Q: The target is tRNA pseudouridine synthase A from Clostridia: MRYKITVEYFGKNYSGWQTQKNGIGIQHVLESALSELLAQPVMVVGSGRTDAGVHAMGQVAHFDAQTPIPPEKIAFAANTVLPEDIKIKSCEPAPPDFHAQYGAKRKTYLYKTYVSRSASPLRDSHYAQIIPPVDIEAMRRSAKALIGKHDFIAFSASGRTVKTTVREIYRLDITENGDEIYFEIEGNGFLYNMVRIIVGTLVYVGKGKLPESITEEMLASGSRVTGGKTFPPQGLYLKDVTYQ

The starting minibinder is: MAMTRLEVLRLMLAQYLRVRDNPKFRNFFYYIPDTGELVQIKKDSPRFPRFKARLRREIRRLER

Predicted starting complex, target first:
């Protein structure tokens, strides 16, 4: 039987979704916990990789197993052996043709920042710091160019091979709550470091270090080097993945 | 379809042996088909060694 799980994790202590030579991935930890619970080899397939230090509110994965244990008890029992920073939020039966990666229609990322001259230790594992001043309306104006279907090569880091760099952003919302600024980005798929490069570029626009037109210029030129710095991984959350 | 009680108990015995023999596993999860309870037994608990005989006895009773 195939199962669909939703997973929450704090990525600080992991090498991302996949295990690397010098670090443990979230996928491996999930596979180990489910293999112990079900006393059988379990392979976990995620909707997509998250990089080292990136968090998730709603990563989606699937696995196959033969077990009499009801799905709701699978999540609860797996959580007793999972470390404190990785939890299965739900487990449900899925059709045999459900695929967490290839079936994904949309992904939503959330990027969390706070605006302060001094570091905030209570937030620095979950947020990125922005040194004031920052013009949020300038960031919103610059972000408009990113909506829609474009070649996003300029908003990607090297180090991964992909078939196409064309993606579609459906929504990019920039919101405030007190001294905090949130970037919510929904699209059909994202290139390596793409959300972090977008956020870094928009923040540089907001600080007056880049013109508001930089997003249009980067899309036209394909040049990464003209953009802002890639923003830190600890501000980034995979919020949810949809399949309809 | 749904597993029979005998199929569940045979699976639980197989799982017990895998947990016993795998040093990475620290817990045996025993599913009780009659009650729907899932019981977590630590491998270093004095209760763990008793489950092999318990499961074999129940399997033999159902095979009659």
């Amino acid at each position: 039987m195939r199962y669909k799980i939703t997973v929450e994790y704090f990525g600080k202590n992991y090498s991302g979704w996949q295990t690397q030579k010098n670090g443990i991935g979230i996928q491996h930890v999930l596979e180990s916990a489910l293999s112990e619970l079900l006393a059988q080899p379990v392979m976990v397939v995620g909707s997509g990789r998250t990089d080292a230090g990136v968090h998730a509110m709603g990563q989606v994965a699937h696995f196959d197993a033969q077990t009499p244990i009801p799905p709701e008890k699978i999540a609860f029992a797996a959580n007793t052996v999972l470390p404190e920073d990785i939890k299965i939020k739900s487990c449900e039966p899925a059709p045999p043709d459900f695929h967490a990666q290839y079936g994904a229609k949309r992904k939503t990322y959330l990027y969390k920042t706070y605006v302060s001259r001094s570091a905030s230790p209570l937030r620095d594992s979950h947020y990125a710091q922005i040194i004031p001043p920052v013009d949020i309306e300038a960031m919103r104006r610059s972000a408009k160019a990113l909506i829609g279907k474009h070649d996003f090569i300029a908003f990607s880091a090297s180090g991964r091979t992909v078939k196409t760099t064309v993606r579609e952003i459906y929504r990019l919302d920039i919101t405030e709550n007190g001294d905090e600024i949130y970037f919510e980005i929904e699209g059909n798929g994202f290139l390596y470091n793409m959300v972090r490069i977008i956020v870094g570029t928009l923040v540089y626009v907001g600080k007056g270090k880049l013109p508001e037109s930089i997003t249009e210029e980067m899309l036209a030129s394909g040049s990464r080097v003209t953009g802002g710095k890639t923003f830190p991984p600890q501000g980034l959350y995979l919020k949810d993945v949809t399949y309809q | 379809m749904a597993m029979t009680r005998l199929e569940v108990l045979r699976l639980m015995l197989a799982q017990y042996l895998r947990v016993r023999d795998n040093p990475k596993f620290r817990n045996f999860f025993y599913y009780i088909p009659d009650t729907g309870e899932l019981v977590q037994i630590k491998k270093d608990s004095p209760r763990f060694p008793r489950f092999k005989a318990r499961l074999r006895r129940e399997i033999r009773r159902l095979e009659r």

A: All structures and effects on binding here are computed predictions, not measurements.

Q: Binder Y31 rests against target P68, I69 and P70, and binder Q40 hydrogen-bonds to target T80. How does Y31F with Q40R affect recognition?

A: Predicted recognition looks essentially the same, so the starting design remains the incumbent. F31 keeps the packing, suggesting the hydroxyl matters little, and R40 bonds to the target's T80 backbone.

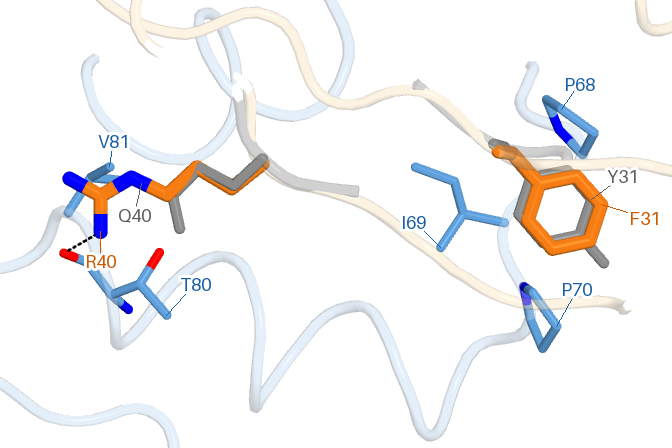
Y31F and Q40R, old side chains gray and new orange, with target P68, I69, P70, T80 and V81 in blue. Here and below, any dashes link polar atoms that lie close in one sampled model; the text counts only contacts that most of the models share.

Q: Binder L11 touches target P68, while R64 has no steady partner. Does L11Q with R64Q outperform the incumbent?

A: Yes, it is predicted to, and both substitutions carry forward. Q11 still touches P68 and adds a hydrogen bond to the target's Q66 backbone. That may explain the gain, though R64Q, still without steady contact, could contribute.

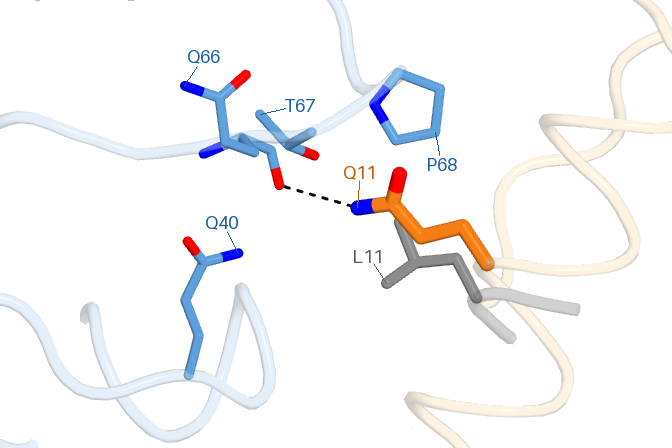
L11Q beside target Q66, T67 and P68.

Q: Binder V8 and Y31 share target P68, with Y31 also covering I69 and P70. What is expected of V8A with Y31F?

A: Binding is likely impaired. Both new residues keep those partners, so the contacts offer no clear explanation. Since Y31F seemed tolerated earlier, alanine's smaller surface is the likelier cause.

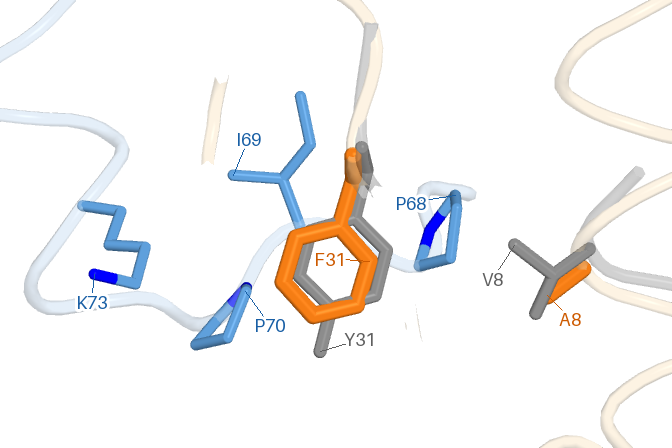
V8A and Y31F with target P68, I69, P70 and K73.

Q: The binder's loop residue F25 lies against target S35, E36 and A39. What happens to binding with F25L?

A: It is predicted to go down. L25 loses S35, perhaps because leucine covers less surface than a ring. Binder Q11 also loses its hydrogen bond, while Q15 gains one to the target's L37 backbone.

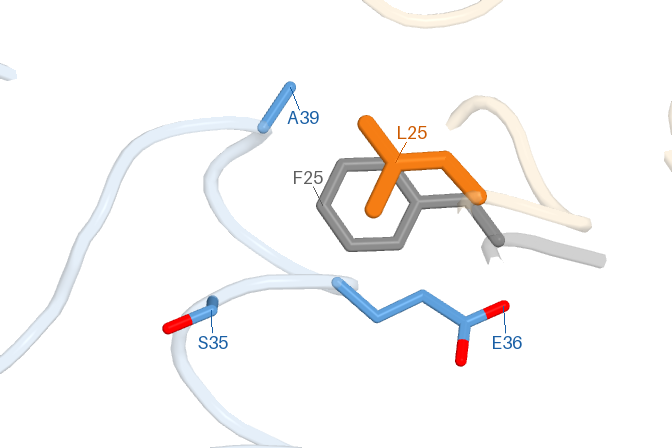
F25L beside target S35, E36 and A39.

Q: On the binder's first strand, F29 contacts target L37, A77 and V81, and Y31 contacts P68 through P70. Would F29L with Y31F improve our design?

A: No, it is a large predicted setback, with no reliable bound arrangement. Given the earlier tolerance of Y31F, suspicion falls on removing the F29 ring from its hydrophobic patch.

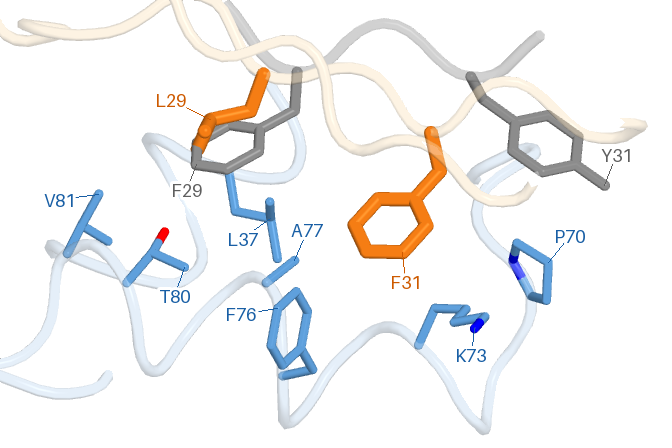
F29L and Y31F with target L37, P70, A77 and V81.

Q: Binder M3 touches target P68, and F29 occupies that hydrophobic patch. Does M3I with F29I make a weaker or stronger partner?

A: Much weaker, the prediction suggests, and the binder again cannot be placed with confidence. Hydrophobicity alone may be insufficient at position 29, although M3I could share the blame.

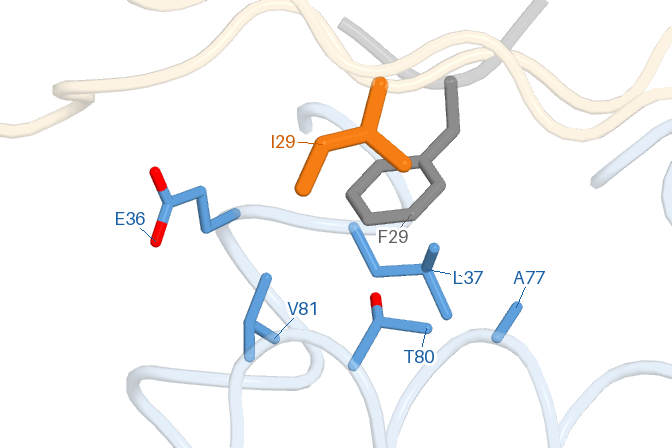
F29I among target L37, A77, T80 and V81.

Q: Returning to binder F25, over target S35, E36 and A39, how does F25R affect recognition?

A: Predicted recognition suffers greatly. R25 forms a salt bridge and a hydrogen bond with target E36 and touches V81, but the binder shifts, and its first helix loses contacts with target P68 and A39. Pairing charges apparently cannot replace the ring's fit.

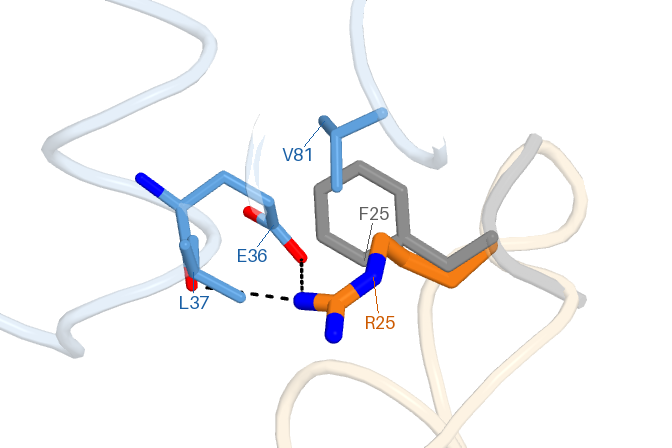
F25R near target E36, L37 and V81, with the old binder laid onto the new pose.

Q: Binder N27 hydrogen-bonds to target E36 through both backbone and side chain, while F29 meets target L37, A77 and V81. Does N27D with F29Y outperform the incumbent?

A: No, it is predicted to underperform badly. D27 keeps only the backbone bond and puts a negative charge beside E36. Y29 touches target E36 and L37 but loses A77 and V81. Both charge repulsion and a hydroxyl on a greasy patch could hurt.

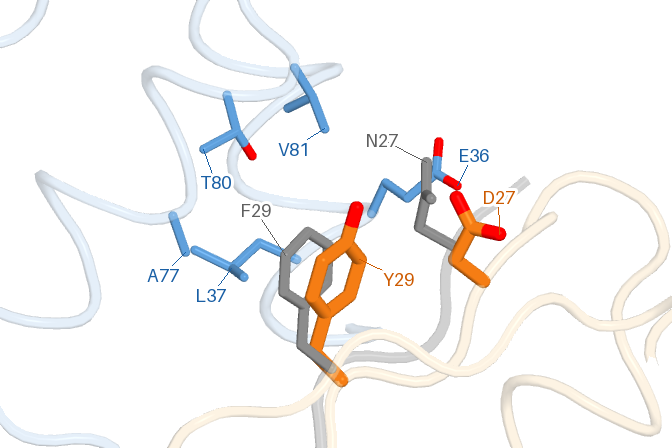
N27D and F29Y with target E36, L37, A77 and V81.

Q: V8, in the binder's first helix, sits against target P68. What is the expected outcome of V8M?

A: Binding is likely much impaired. M8 only grazes P68, binder Y31 loses it, and binder F29 loses target V81. The longer side chain may disturb how the whole binder sits.

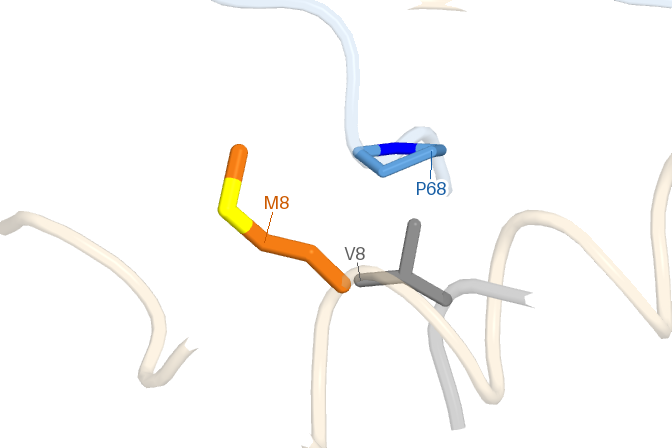
V8M beside target P68.

Q: Binder Q40 hydrogen-bonds to target T80, while F51, in the binder's second helix, makes no lasting contact. What happens with Q40K and F51I?

A: Predicted binding goes up, and both join the incumbent. K40 lies against T80 and bonds to its backbone, though binder Q11 loses its bond to target Q66. Lysine's added packing may help, but its effect cannot be separated from that of I51, which stays off the interface.

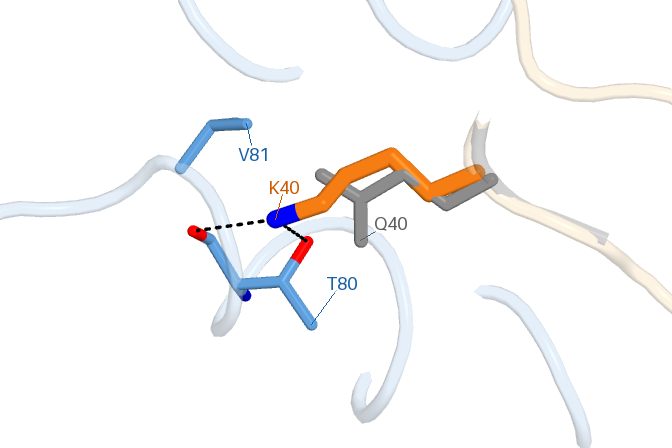
Q40K beside target T80 and V81.

Q: Binder R18 bonds to the target's A39 backbone, and F29 covers target L37, A77 and V81. Would R18Q with F29W be an improvement?

A: No, a major setback is predicted. Q18 hardly reaches A39, W29 keeps only L37, and binder K40 loses target T80. Glutamine may be too short and tryptophan too bulky.

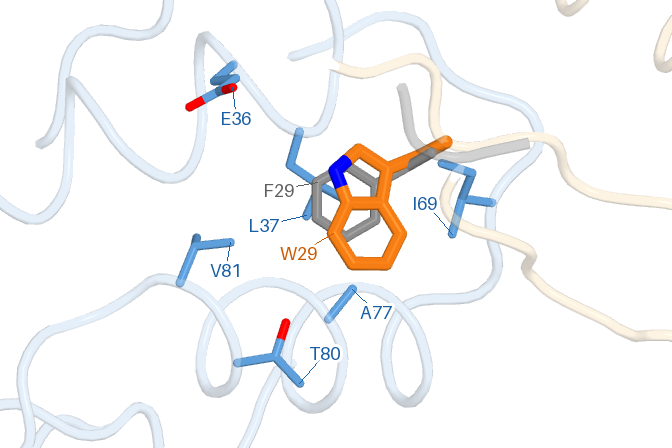
F29W among target L37, A77, T80 and V81.

Q: Binder Y31 now spans target P68, I69, P70 and K73. Is the Y31E variant a weaker or stronger partner?

A: Far weaker in the prediction, with no dependable placement on the target. Glutamate might seem suited to K73, but this largely nonpolar surface probably needs the ring's packing.

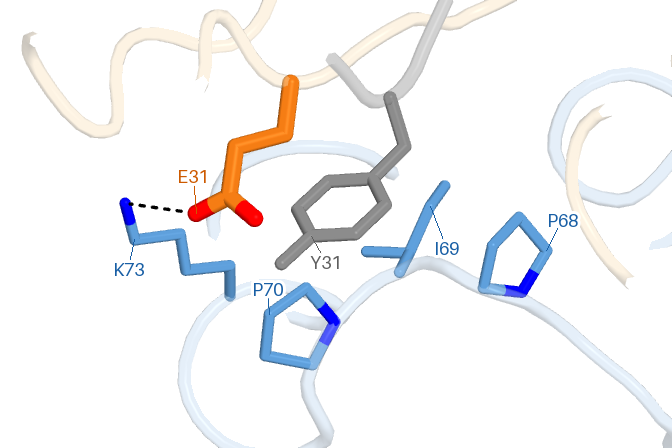
Y31E with target P68, I69, P70 and K73.

Q: Binder V8 and Q11 both touch target P68. What does V8I with Q11I do to recognition?

A: Modelled recognition looks about the same, so the incumbent stays. Both isoleucines contact P68, while binder F25 loses target A39. Compact, branched side chains seem acceptable against this proline.

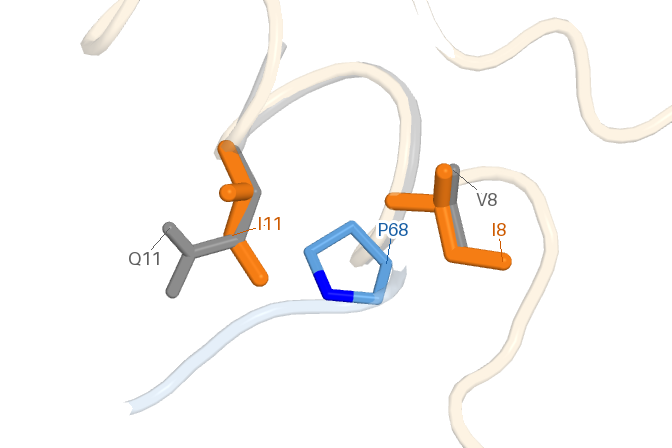
V8I and Q11I beside target P68.

Q: Binder F25 covers target S35, E36 and A39, and the binder's R26 backbone bonds to E36. Does F25E with R26K outperform the incumbent?

A: No, it is predicted to fall far short, and no trustworthy complex emerges. Lysine could in principle keep a backbone bond, so replacing the ring with a negative charge near E36 is the likelier problem.

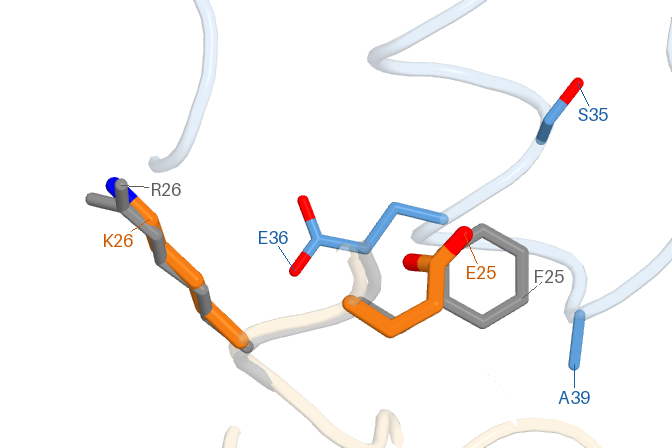
F25E and R26K with target S35, E36 and A39.

Q: Q15, in the binder's first helix, touches target A39. What is expected of Q15M?

A: Binding is likely improved, making this the incumbent. M15 reaches target L38 and P68 as well as A39. Its flexible, nonpolar chain appears to bridge two patches, outweighing binder Y31's lost contacts with target P68 and I69.

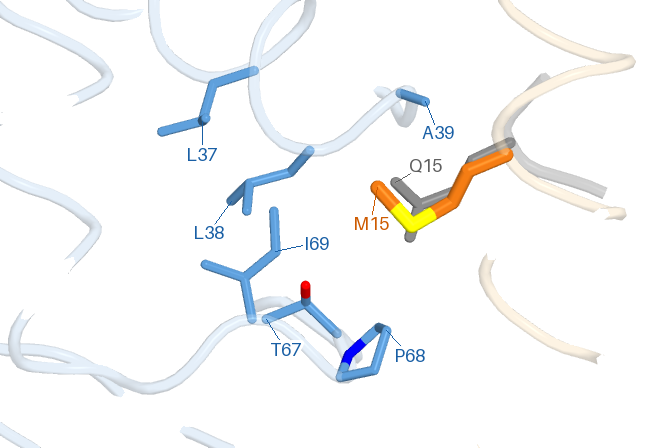
Q15M among target L38, A39, P68 and I69.

Q: With binder M15 on target L38, A39 and P68, and F25 on target S35, E36 and A39, what happens with M15E and F25Y?

A: Computed binding goes down. E15 retains only A39, while Y25 keeps the ring's partners. Losing methionine's bridge is the plausible cause, though tyrosine's hydroxyl could also carry a cost.

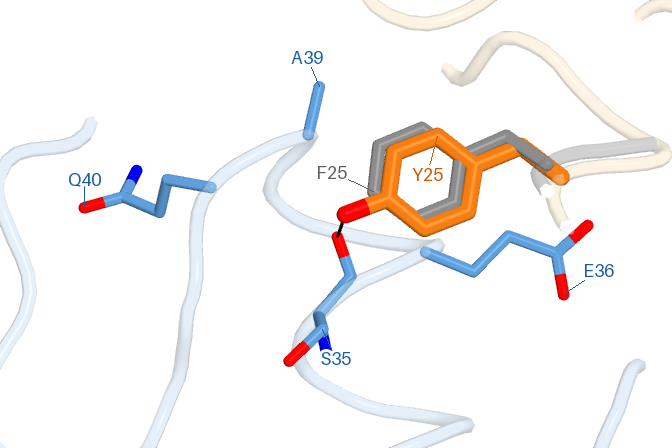
F25Y beside target S35, E36, A39 and Q40.

Q: Binder V19 just brushes target A39, and N27 hydrogen-bonds to target E36. Would V19F with N27W improve on the incumbent?

A: No, it is a predicted setback. F19 only skims E36 and A39. W27 keeps the backbone bond and reaches target V81, but gives up asparagine's side-chain bond to E36, which may be worth more than the added bulk.

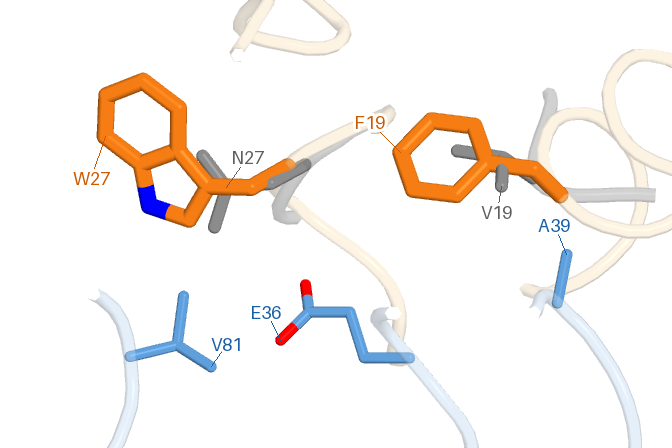
V19F and N27W with target E36, A39 and V81.

Q: Which design is best overall?

A: The one carrying L11Q, Q15M, Q40K, F51I and R64Q, with a confidently modelled interface and far better predicted binding than the start: MAMTRLEVLRQMLAMYLRVRDNPKFRNFFYYIPDTGELVKIKKDSPRFPRIKARLRREIRRLEQ

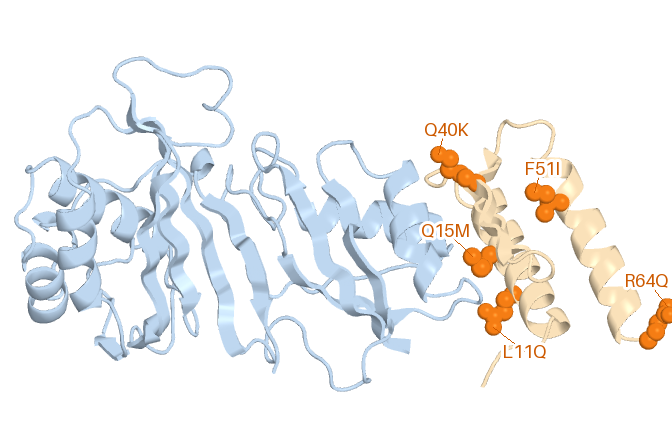
The final complex, target pale blue and binder pale orange, with side chains that differ from the start as orange spheres.

Q: What does this target want from a binder?

A: The predictions favor well-fitted aromatic rings: binder F25 over target S35, E36 and A39, binder F29 against target L37, A77 and V81, and tyrosine or probably phenylalanine at binder position 31, by target P70. On the binder's first helix, they favor methionine at 15 to bridge target L38, A39 and P68, and a compact, branched residue at 8. Position 11 seems more permissive.

Around that packing, the favored design keeps hydrogen bonds from binder N27 to target E36, and from binder R18 and K40 to the target backbone at A39 and T80, though these positions were only changed alongside others.

The predictions argue against charge or leucine at binder position 25, methionine and probably alanine at 8, and acidic residues at 31 and probably 15 and 27. They also discourage replacing F29, since every variant doing so, always with a second substitution, fares far worse.